Mutating an antibody Fv against a DUF1858 domain-containing protein

A helical glutamate on the target, a DUF1858 domain-containing protein from Lactobacillaceae, sat between the two chains of the starting antibody, surrounded by a lysine, a serine and three tyrosines. All structures and outcomes here were predicted computationally, and none has been tested in the lab.

Target sequence: MSQKVIDFEVPIHQLAQEYPDFVDIMYSIGFTKIKVPGMLNTVGKIINLKKGSKAMGIPQDKIAQAFEERGYELKNYDQ

Starting Fv: VH: QVQLVQSGAEVKKPGASVKVSCKASGYTFTTRPINWVRQAPGQGLEWMGWIRPKIGKTNYAQKVQGRVTMTADTSTSTAYMDLRSLRSDDTAVYYCARKFNIVKGEEDKIFYVWGQGTTVTVSS VL: DIVMTQTPLSLSVTPGQPASISCKSSQSLEDKGGYTYLYWYLQKPGQPPQLLIYEASKRASGVPDRFSGSGSGTDFTLKISRVEAEDVGIYYCMQSVDLPYTFGQGTKVEIK

Here is the predicted structure of the unmutated complex.
Amino acid sequence: MSQKVIDFEVPIHQLAQEYPDFVDIMYSIGFTKIKVPGMLNTVGKIINLKKGSKAMGIPQDKIAQAFEERGYELKNYDQ
Amino acid sequence: QVQLVQSGAEVKKPGASVKVSCKASGYTFTTRPINWVRQAPGQGLEWMGWIRPKIGKTNYAQKVQGRVTMTADTSTSTAYMDLRSLRSDDTAVYYCARKFNIVKGEEDKIFYVWGQGTTVTVSS
Amino acid sequence: DIVMTQTPLSLSVTPGQPASISCKSSQSLEDKGGYTYLYWYLQKPGQPPQLLIYEASKRASGVPDRFSGSGSGTDFTLKISRVEAEDVGIYYCMQSVDLPYTFGQGTKVEIK
Repeated sequence: MSQKVIDFEVPIHQLAQEYPDFVDIMYSIGFTKIKVPGMLNTVGKIINLKKGSKAMGIPQDKIAQAFEERGYELKNYDQ
Repeated sequence: QVQLVQSGAEVKKPGASVKVSCKASGYTFTTRPINWVRQAPGQGLEWMGWIRPKIGKTNYAQKVQGRVTMTADTSTSTAYMDLRSLRSDDTAVYYCARKFNIVKGEEDKIFYVWGQGTTVTVSS
Repeated sequence: DIVMTQTPLSLSVTPGQPASISCKSSQSLEDKGGYTYLYWYLQKPGQPPQLLIYEASKRASGVPDRFSGSGSGTDFTLKISRVEAEDVGIYYCMQSVDLPYTFGQGTKVEIK
């Protein structure tokens, strides 16, 4: 039974606060701007993973796989 | 107890189709993929594709693209793999598998649950 | 497709002795953060495969600590510190960095 859940519809800032490895995982798959100072506390409070996927051109399936490989379950990953 | 229970052995002629089922018990389907992997007699493992049950997204290996359809019925917690236009080199044991993580002490750990396998024999 | 090459293809081991299996990939299995999408499976006789190692070096749930994985980039090793009778079977490496997922050809481990 998994206790780790990535909700694709909550703000990225919330996920980064909840999960210590979230930022590093996002960076590893190409969301390199997530480590820019101030980005999480501004843009990250506004966008979720669905919007971030579109904005950065990184497919949601790639995001999903990266978190699933690291033991996460997904929520609101239905389109 | 989480289990994947597959349908029974099949004997088919070339050109026919086979539909293998994979019923989950001990959990309900999520969006996490159900993988299908096959193993020809005396050979290694070959990934065929996956389906994400609740959303219906699929990804197929090129070797079987066009001949395979993977579906899932969330109401019965059953995934299906339908392989058409069977050839003798499709003779194999077909497995479904699903990745889980489990909390053990203070660490999360990962395991896979594999079905018991379904032998499909294609002979003329 | 990423080609996964295992050596040796067959091992005969005296009980209690160590075993070592190599897996080499045709492309790096690491992402930008160094996460390695490399798995080791054991298929015991008459059974489906079971996961031993994920992320190149992490043991899956229930796997004894005599199994260890190492390596990075394109070169990976599975070691069994003391082979037991229950370790007999075929060992496969597998990559999930890119589709299609691919397996090595397998290494059969036997007790002599």

Binder residues are marked HC (heavy chain) or LC (light chain), and unmarked residues belong to the target. Numbering is sequential along each chain and follows no antibody scheme.

That glutamate was E69, and its partners were HC K99 and LC S96, Y35, Y37 and Y39. On one side, HC R32, R52 and K57 formed salt bridges with the target's E73, E68 and D61, respectively, while HC I55 lay against Y77 and D78 near the C terminus. On the other, CDR-L1 reached S28 and R70.

Trial 1, LC Y35F, was predicted to improve binding. The CDR-L1 tyrosine had rested against E69 and R70 and hydrogen bonded to the E69 backbone. Phenylalanine kept the packing without that bond, and elsewhere HC K57 picked up contact with Q79. The ring seemed to be the useful part, with the hydroxyl perhaps not repaying the cost of shedding water. This became the current lead.

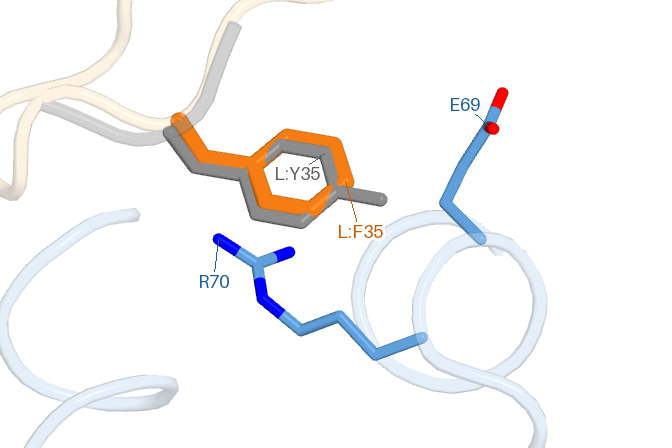
LC Y35F beside E69 and R70, with the old side chain in gray, the new one in orange and target residues in blue. Here and below, any dashes link polar atoms that lie close in one sampled model; the discussion ignores those that don't recur across predictions.

Trial 2 combined HC R52W/K57Q with LC K32T/F35D and was predicted to diminish binding greatly. No reliable complex emerged, so only the old contacts offered clues. The HC mutations removed the charges paired with E68 and D61, and LC F35D put a carboxylate where a ring had lain against acidic E69. Either could have hurt.

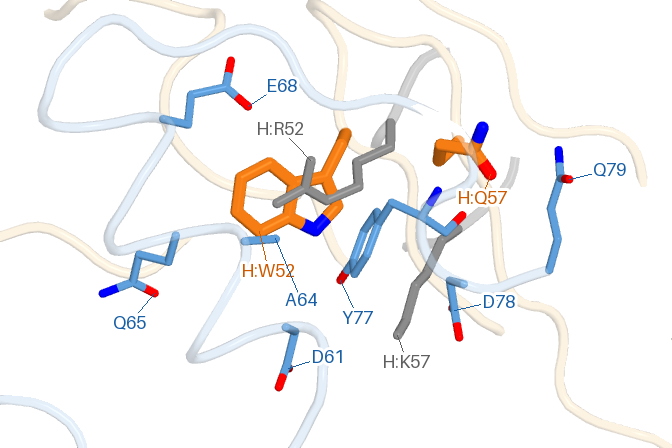
HC R52W/K57Q with target residues including D61, E68, Y77 and Q79.

In trial 3, HC R32F/R52Q with LC F35I/Y39F, the Fv was predicted to bind far more weakly, and its placement was uncertain. HC R32 had paired with E73 and hydrogen bonded to the backbone of E68 and Y72, none of which a phenylalanine side chain can do. The groups linking HC R52 to E68 and LC Y39 to E69 went too, leaving no single culprit.

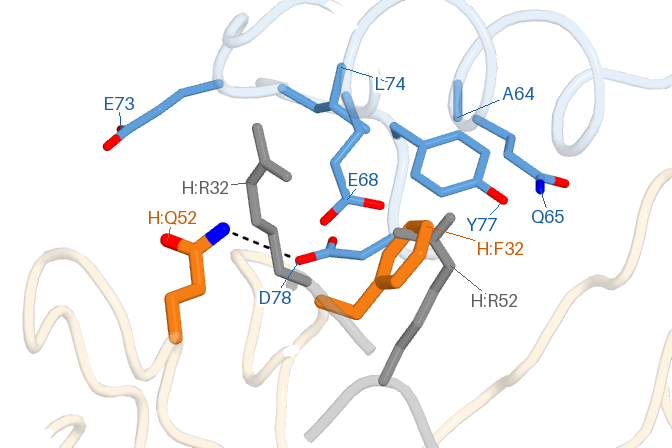
HC R32F/R52Q with target residues including E68, E73 and Y77.

Trial 4, HC K57S/E106G/K109T/I110K, was predicted to boost binding. In CDR-H3, HC I110 had only grazed E69, whereas lysine lay against it, formed a salt bridge and hydrogen bonded to its backbone. Meanwhile HC K99 lost its hydrogen bonds to the E68 and E69 backbone. In CDR-H2, HC K57S traded the D61 salt bridge for a hydrogen bond to the Q79 backbone, and HC I55 also reached Q79. HC positions 106 and 109 had no lasting contact before or after. A second positive charge at E69 was a plausible source of the gain, though it was never tested alone. All four mutations were carried forward.

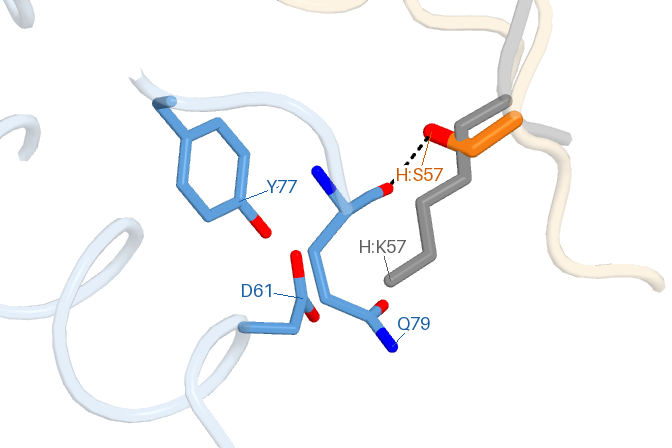
HC K57S with D61, Y77 and Q79.

Trial 5 paired HC S57Q/N101K with LC F35W/Y39N and was predicted to impair binding severely. Larger side chains replaced HC N101 against G71 and LC F35 against E69 and R70, while the residues hydrogen bonding to Q79 and E69 also changed. Crowding was possible, but there was no dependable structure to confirm it.

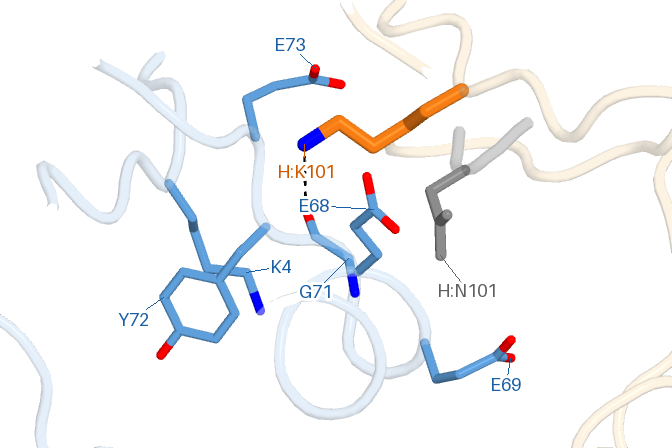
HC N101K with target residues including E68, E69, G71 and E73.

Trial 6, HC D108L, was predicted to leave binding about the same. The CDR-H3 aspartate, originally paired with K4, by now only brushed K4 and R70. Leucine settled against R70 and G71, so modest packing may simply have offset a weak charge attraction. The mutation was not kept.

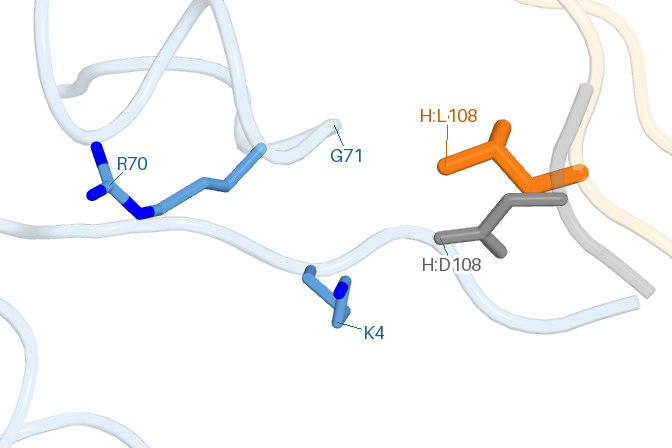
HC D108L with K4, R70 and G71.

With LC Y39V in trial 7, the design was predicted to bind much more weakly. The tyrosine had hydrogen bonded to E69, which the short, branched, nonpolar valine cannot do. The variant had no trustworthy binding orientation, so it was unclear whether the missing bond or the fit of valine itself was responsible.

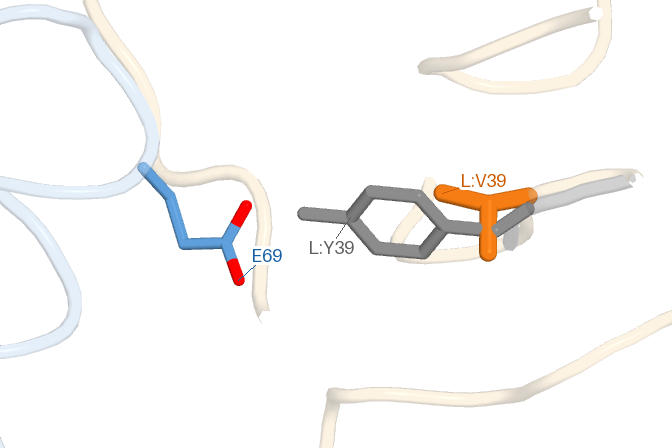
LC Y39V near E69, with the variant laid onto the earlier design's pose.

Trial 8, HC K54N/D108L with LC V97R/Y101F, was predicted to improve binding. HC L108 again lay against R70 and G71, while HC position 54 stayed off the target. In CDR-L3, LC Y101F gave up a hydrogen bond to Q65, and LC R97 brought a positive charge close to K62, both unfavorable on paper. However, HC W50 shifted its packing from D61 to Q65, and HC R32 added packing against E73. A small resettling of the interface may have helped, but the contacts did not clearly explain the gain, and the leucine alone had been neutral. This variant became the current lead.

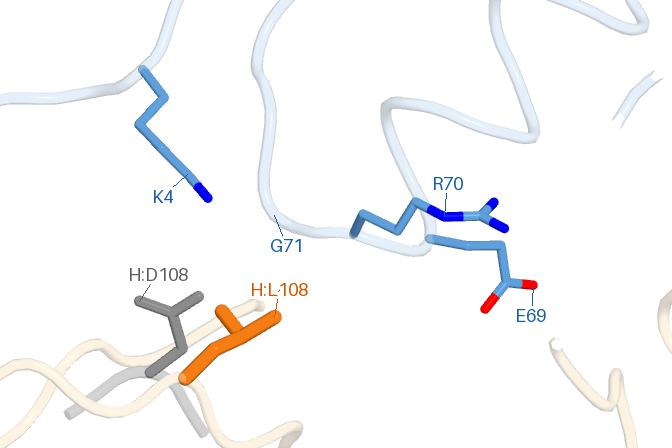
HC D108L with K4, E69, R70 and G71.

HC E107T, in trial 9, made little difference to predicted binding. Neither side chain engaged the target consistently, although the neighboring HC L108 did. The current lead stayed as it was.

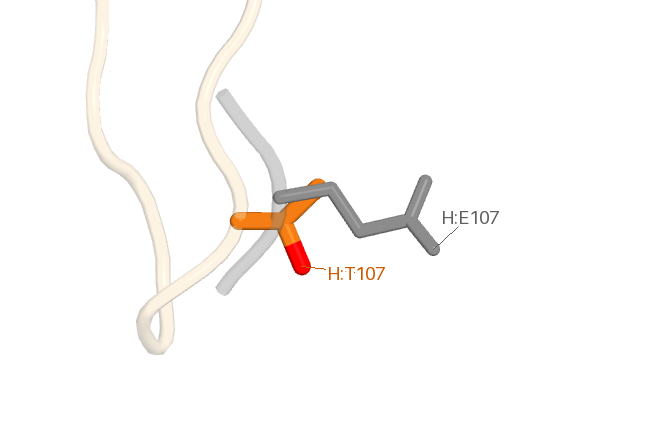
HC E107T, with no target residue close enough to be drawn.

Trial 10 introduced HC L108I/K110I with LC E30D/F35Y and was predicted to diminish binding sharply. The Fv adopted a different pose. HC position 108 moved from R70 and G71 to P59, D61 and K62, HC I110 lay on D61, and LC Y35 met Q60 and D78. LC position 30 remained out of contact. Removing the lysine that held E69 may have loosened the original arrangement, although the starting design had adopted it with isoleucine there.

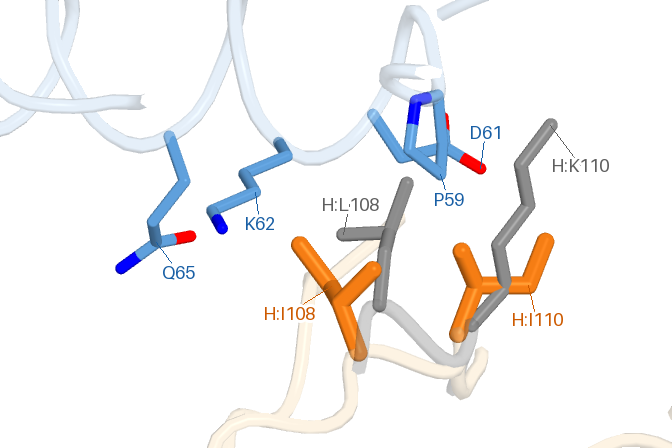
HC L108I/K110I with P59, D61, K62 and Q65, the old binder laid onto the new pose.

For trial 11, LC Y39G, predicted binding was essentially unchanged. Glycine lost the hydrogen bond to E69, and LC S96 lost its own as well. Those bonds therefore looked dispensable in the current lead, perhaps because two lysines still satisfied the carboxylate. The valine result in trial 7 may have reflected its branched shape, or the earlier background, more than a missing hydroxyl. The tyrosine was retained.

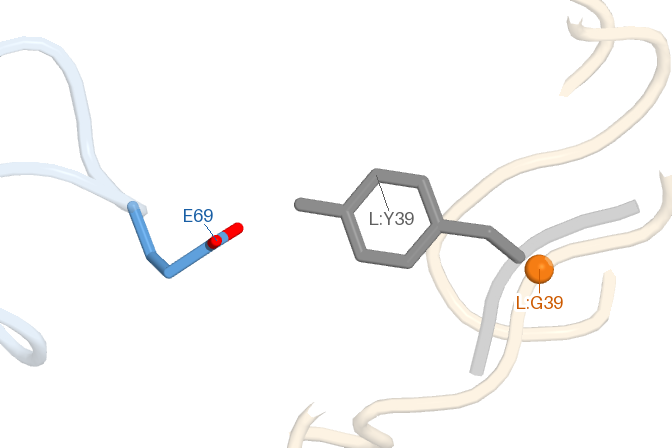
LC Y39G with E69.

Trial 12, HC I55V with LC Y37R/Y39F/D98L, was predicted to impair binding heavily and gave no convincing complex. LC Y37 had rested on E69 and hydrogen bonded to R70, so an arginine there risked repelling R70. LC D98L removed the charge paired with K62, and HC I55V shortened the side chain against Y77 and D78. Given trial 11, losing the LC Y39 hydrogen bond seemed an insufficient explanation.

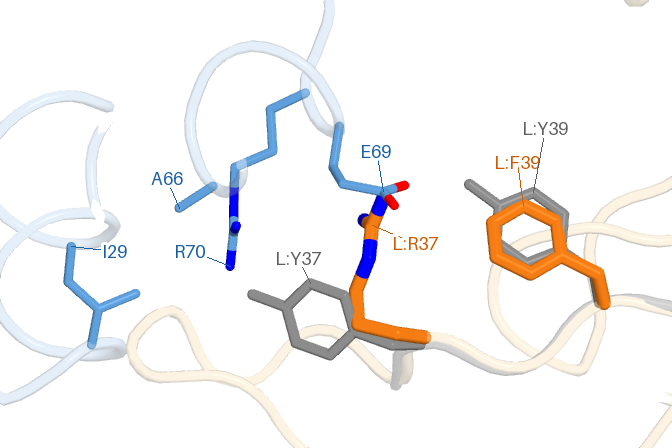
LC Y37R/Y39F with I29, A66, E69 and R70, the variant laid onto the earlier design's pose.

The HC I55T variant of trial 13 was predicted to bind far more weakly. Isoleucine had covered both Y77 and D78. Threonine kept D78 and gained a hydrogen bond to the Q79 backbone, but let go of Y77, and across the interface LC K32 lost contact with T32. Both side chains are beta-branched, which suggested that nonpolar bulk against the Y77 ring was worth much more than an extra polar bond at the target's terminus.

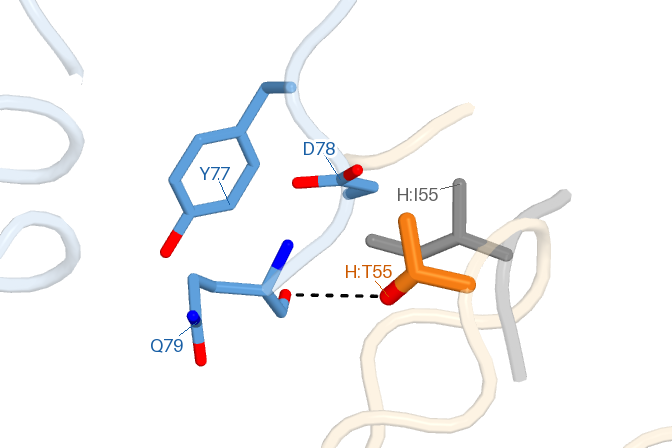
HC I55T with Y77, D78 and Q79.

In trial 14, HC S57T/G106L/K110R with LC F35V was predicted to diminish binding greatly. The pose changed, with HC R110 pairing with D61 where the lysine had held E69. LC V35 only skimmed Q60, HC T57 lacked the bond to Q79, and HC position 106 still made no regular contact. Keeping a positive charge at HC position 110 was thus not enough alongside these other mutations.

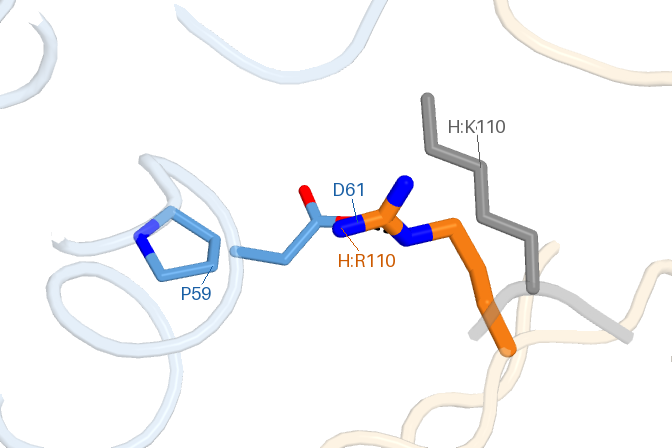
HC K110R with P59 and D61, the old binder laid onto the new pose.

Trial 15 brought together HC R32N and LC D31Q/K32M/G33T, and the Fv was predicted to bind much more weakly. It could not be placed with confidence. Asparagine lacks the reach and charge that HC R32 had used around E73, and LC D31Q neutralized the partner of R70. LC K32 and G33 had both sat by S28, so two separate patches were probably disturbed.

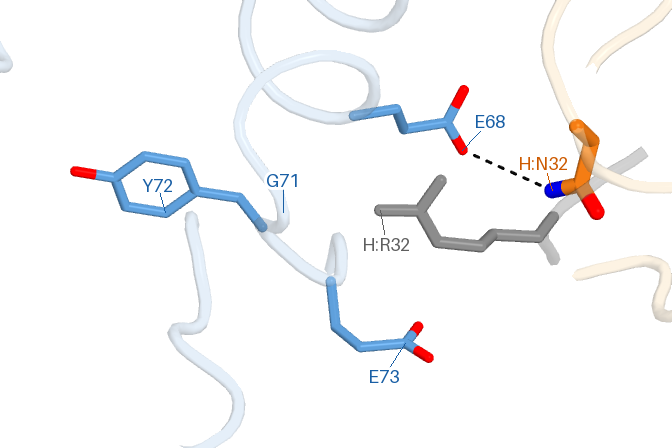
HC R32N with E68, G71, Y72 and E73.

Trial 16, HC K99N/G106V/L108D with LC K32E, was predicted to impair binding severely. HC K99N removed a salt bridge to E69, and LC E32 kept hold of S28 but lost Y27 and T32. HC D108 exchanged packing on R70 and G71 for a salt bridge with K4, while HC V106 stayed clear. Q65 gained contacts with LC S96 and F101 and lost HC W50. Three mutations made the binder more negative against a largely acidic site, a likely contributor.

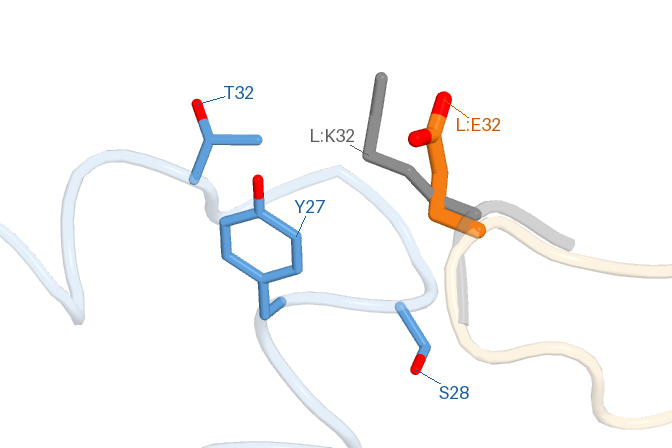
LC K32E with Y27, S28 and T32.

With LC K32Q/F35P/Y37H/S96D in trial 17, binding was predicted to diminish sharply, and no well-defined pose was found. Proline removed the ring lying on E69 and R70 and could have distorted CDR-L1, while histidine shortened the side chain that had hydrogen bonded to R70. LC S96D turned a hydrogen bond partner of E69 into a charge likely to repel it.

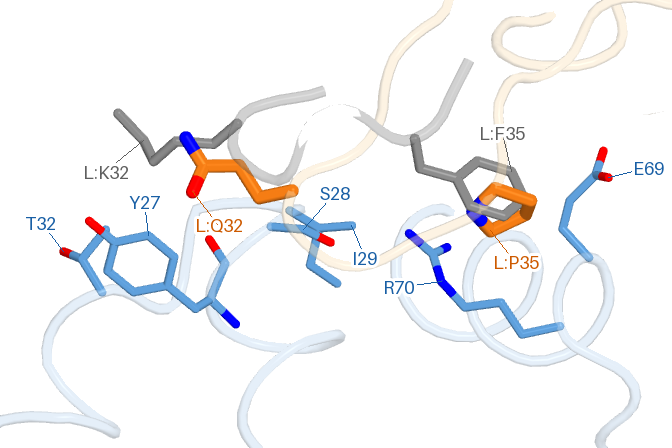
LC K32Q/F35P with target residues including S28, T32, E69 and R70, the variant laid onto the earlier design's pose.

The best design overall came from trial 8. It carried HC K54N/K57S/E106G/D108L/K109T/I110K and LC Y35F/V97R/Y101F, and was predicted to bind far more tightly than the starting Fv, with a confidently modelled interface.

Final Fv: VH: QVQLVQSGAEVKKPGASVKVSCKASGYTFTTRPINWVRQAPGQGLEWMGWIRPNIGSTNYAQKVQGRVTMTADTSTSTAYMDLRSLRSDDTAVYYCARKFNIVKGGELTKFYVWGQGTTVTVSS VL: DIVMTQTPLSLSVTPGQPASISCKSSQSLEDKGGFTYLYWYLQKPGQPPQLLIYEASKRASGVPDRFSGSGSGTDFTLKISRVEAEDVGIYYCMQSRDLPFTFGQGTKVEIK

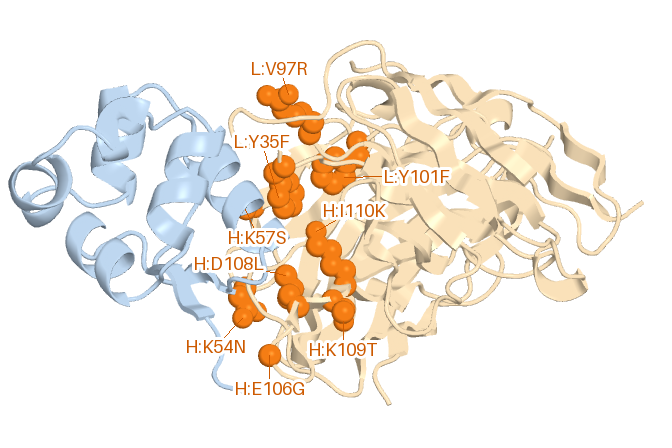
The whole final complex, with the target in pale blue, the binder in pale orange and side chains that differ from the start as orange spheres.

The predictions favored long, positive side chains facing the target's acids: lysines at HC 99 and 110 for E69, arginine at HC 32 for E73, and arginine at HC 52 for D61 and E68. Aspartates at LC 31 and 98 matched the target's R70 and K62. They also favored aromatic rings at LC 35 and 37 against E69 and R70, and LC K32 along Y27, S28 and T32. Most of these preferences rested on grouped mutations. The clearest single-mutation evidence supported phenylalanine over tyrosine at LC 35, and isoleucine over threonine at HC 55, beside Y77.

The models tolerated threonine at HC 107, either aspartate or leucine at HC 108, and glycine at LC 39. They argued against valine at LC 39, trading the nonpolar contact on Y77 for a hydrogen bond, adding acids near E69, and removing several charged or aromatic contacts at once.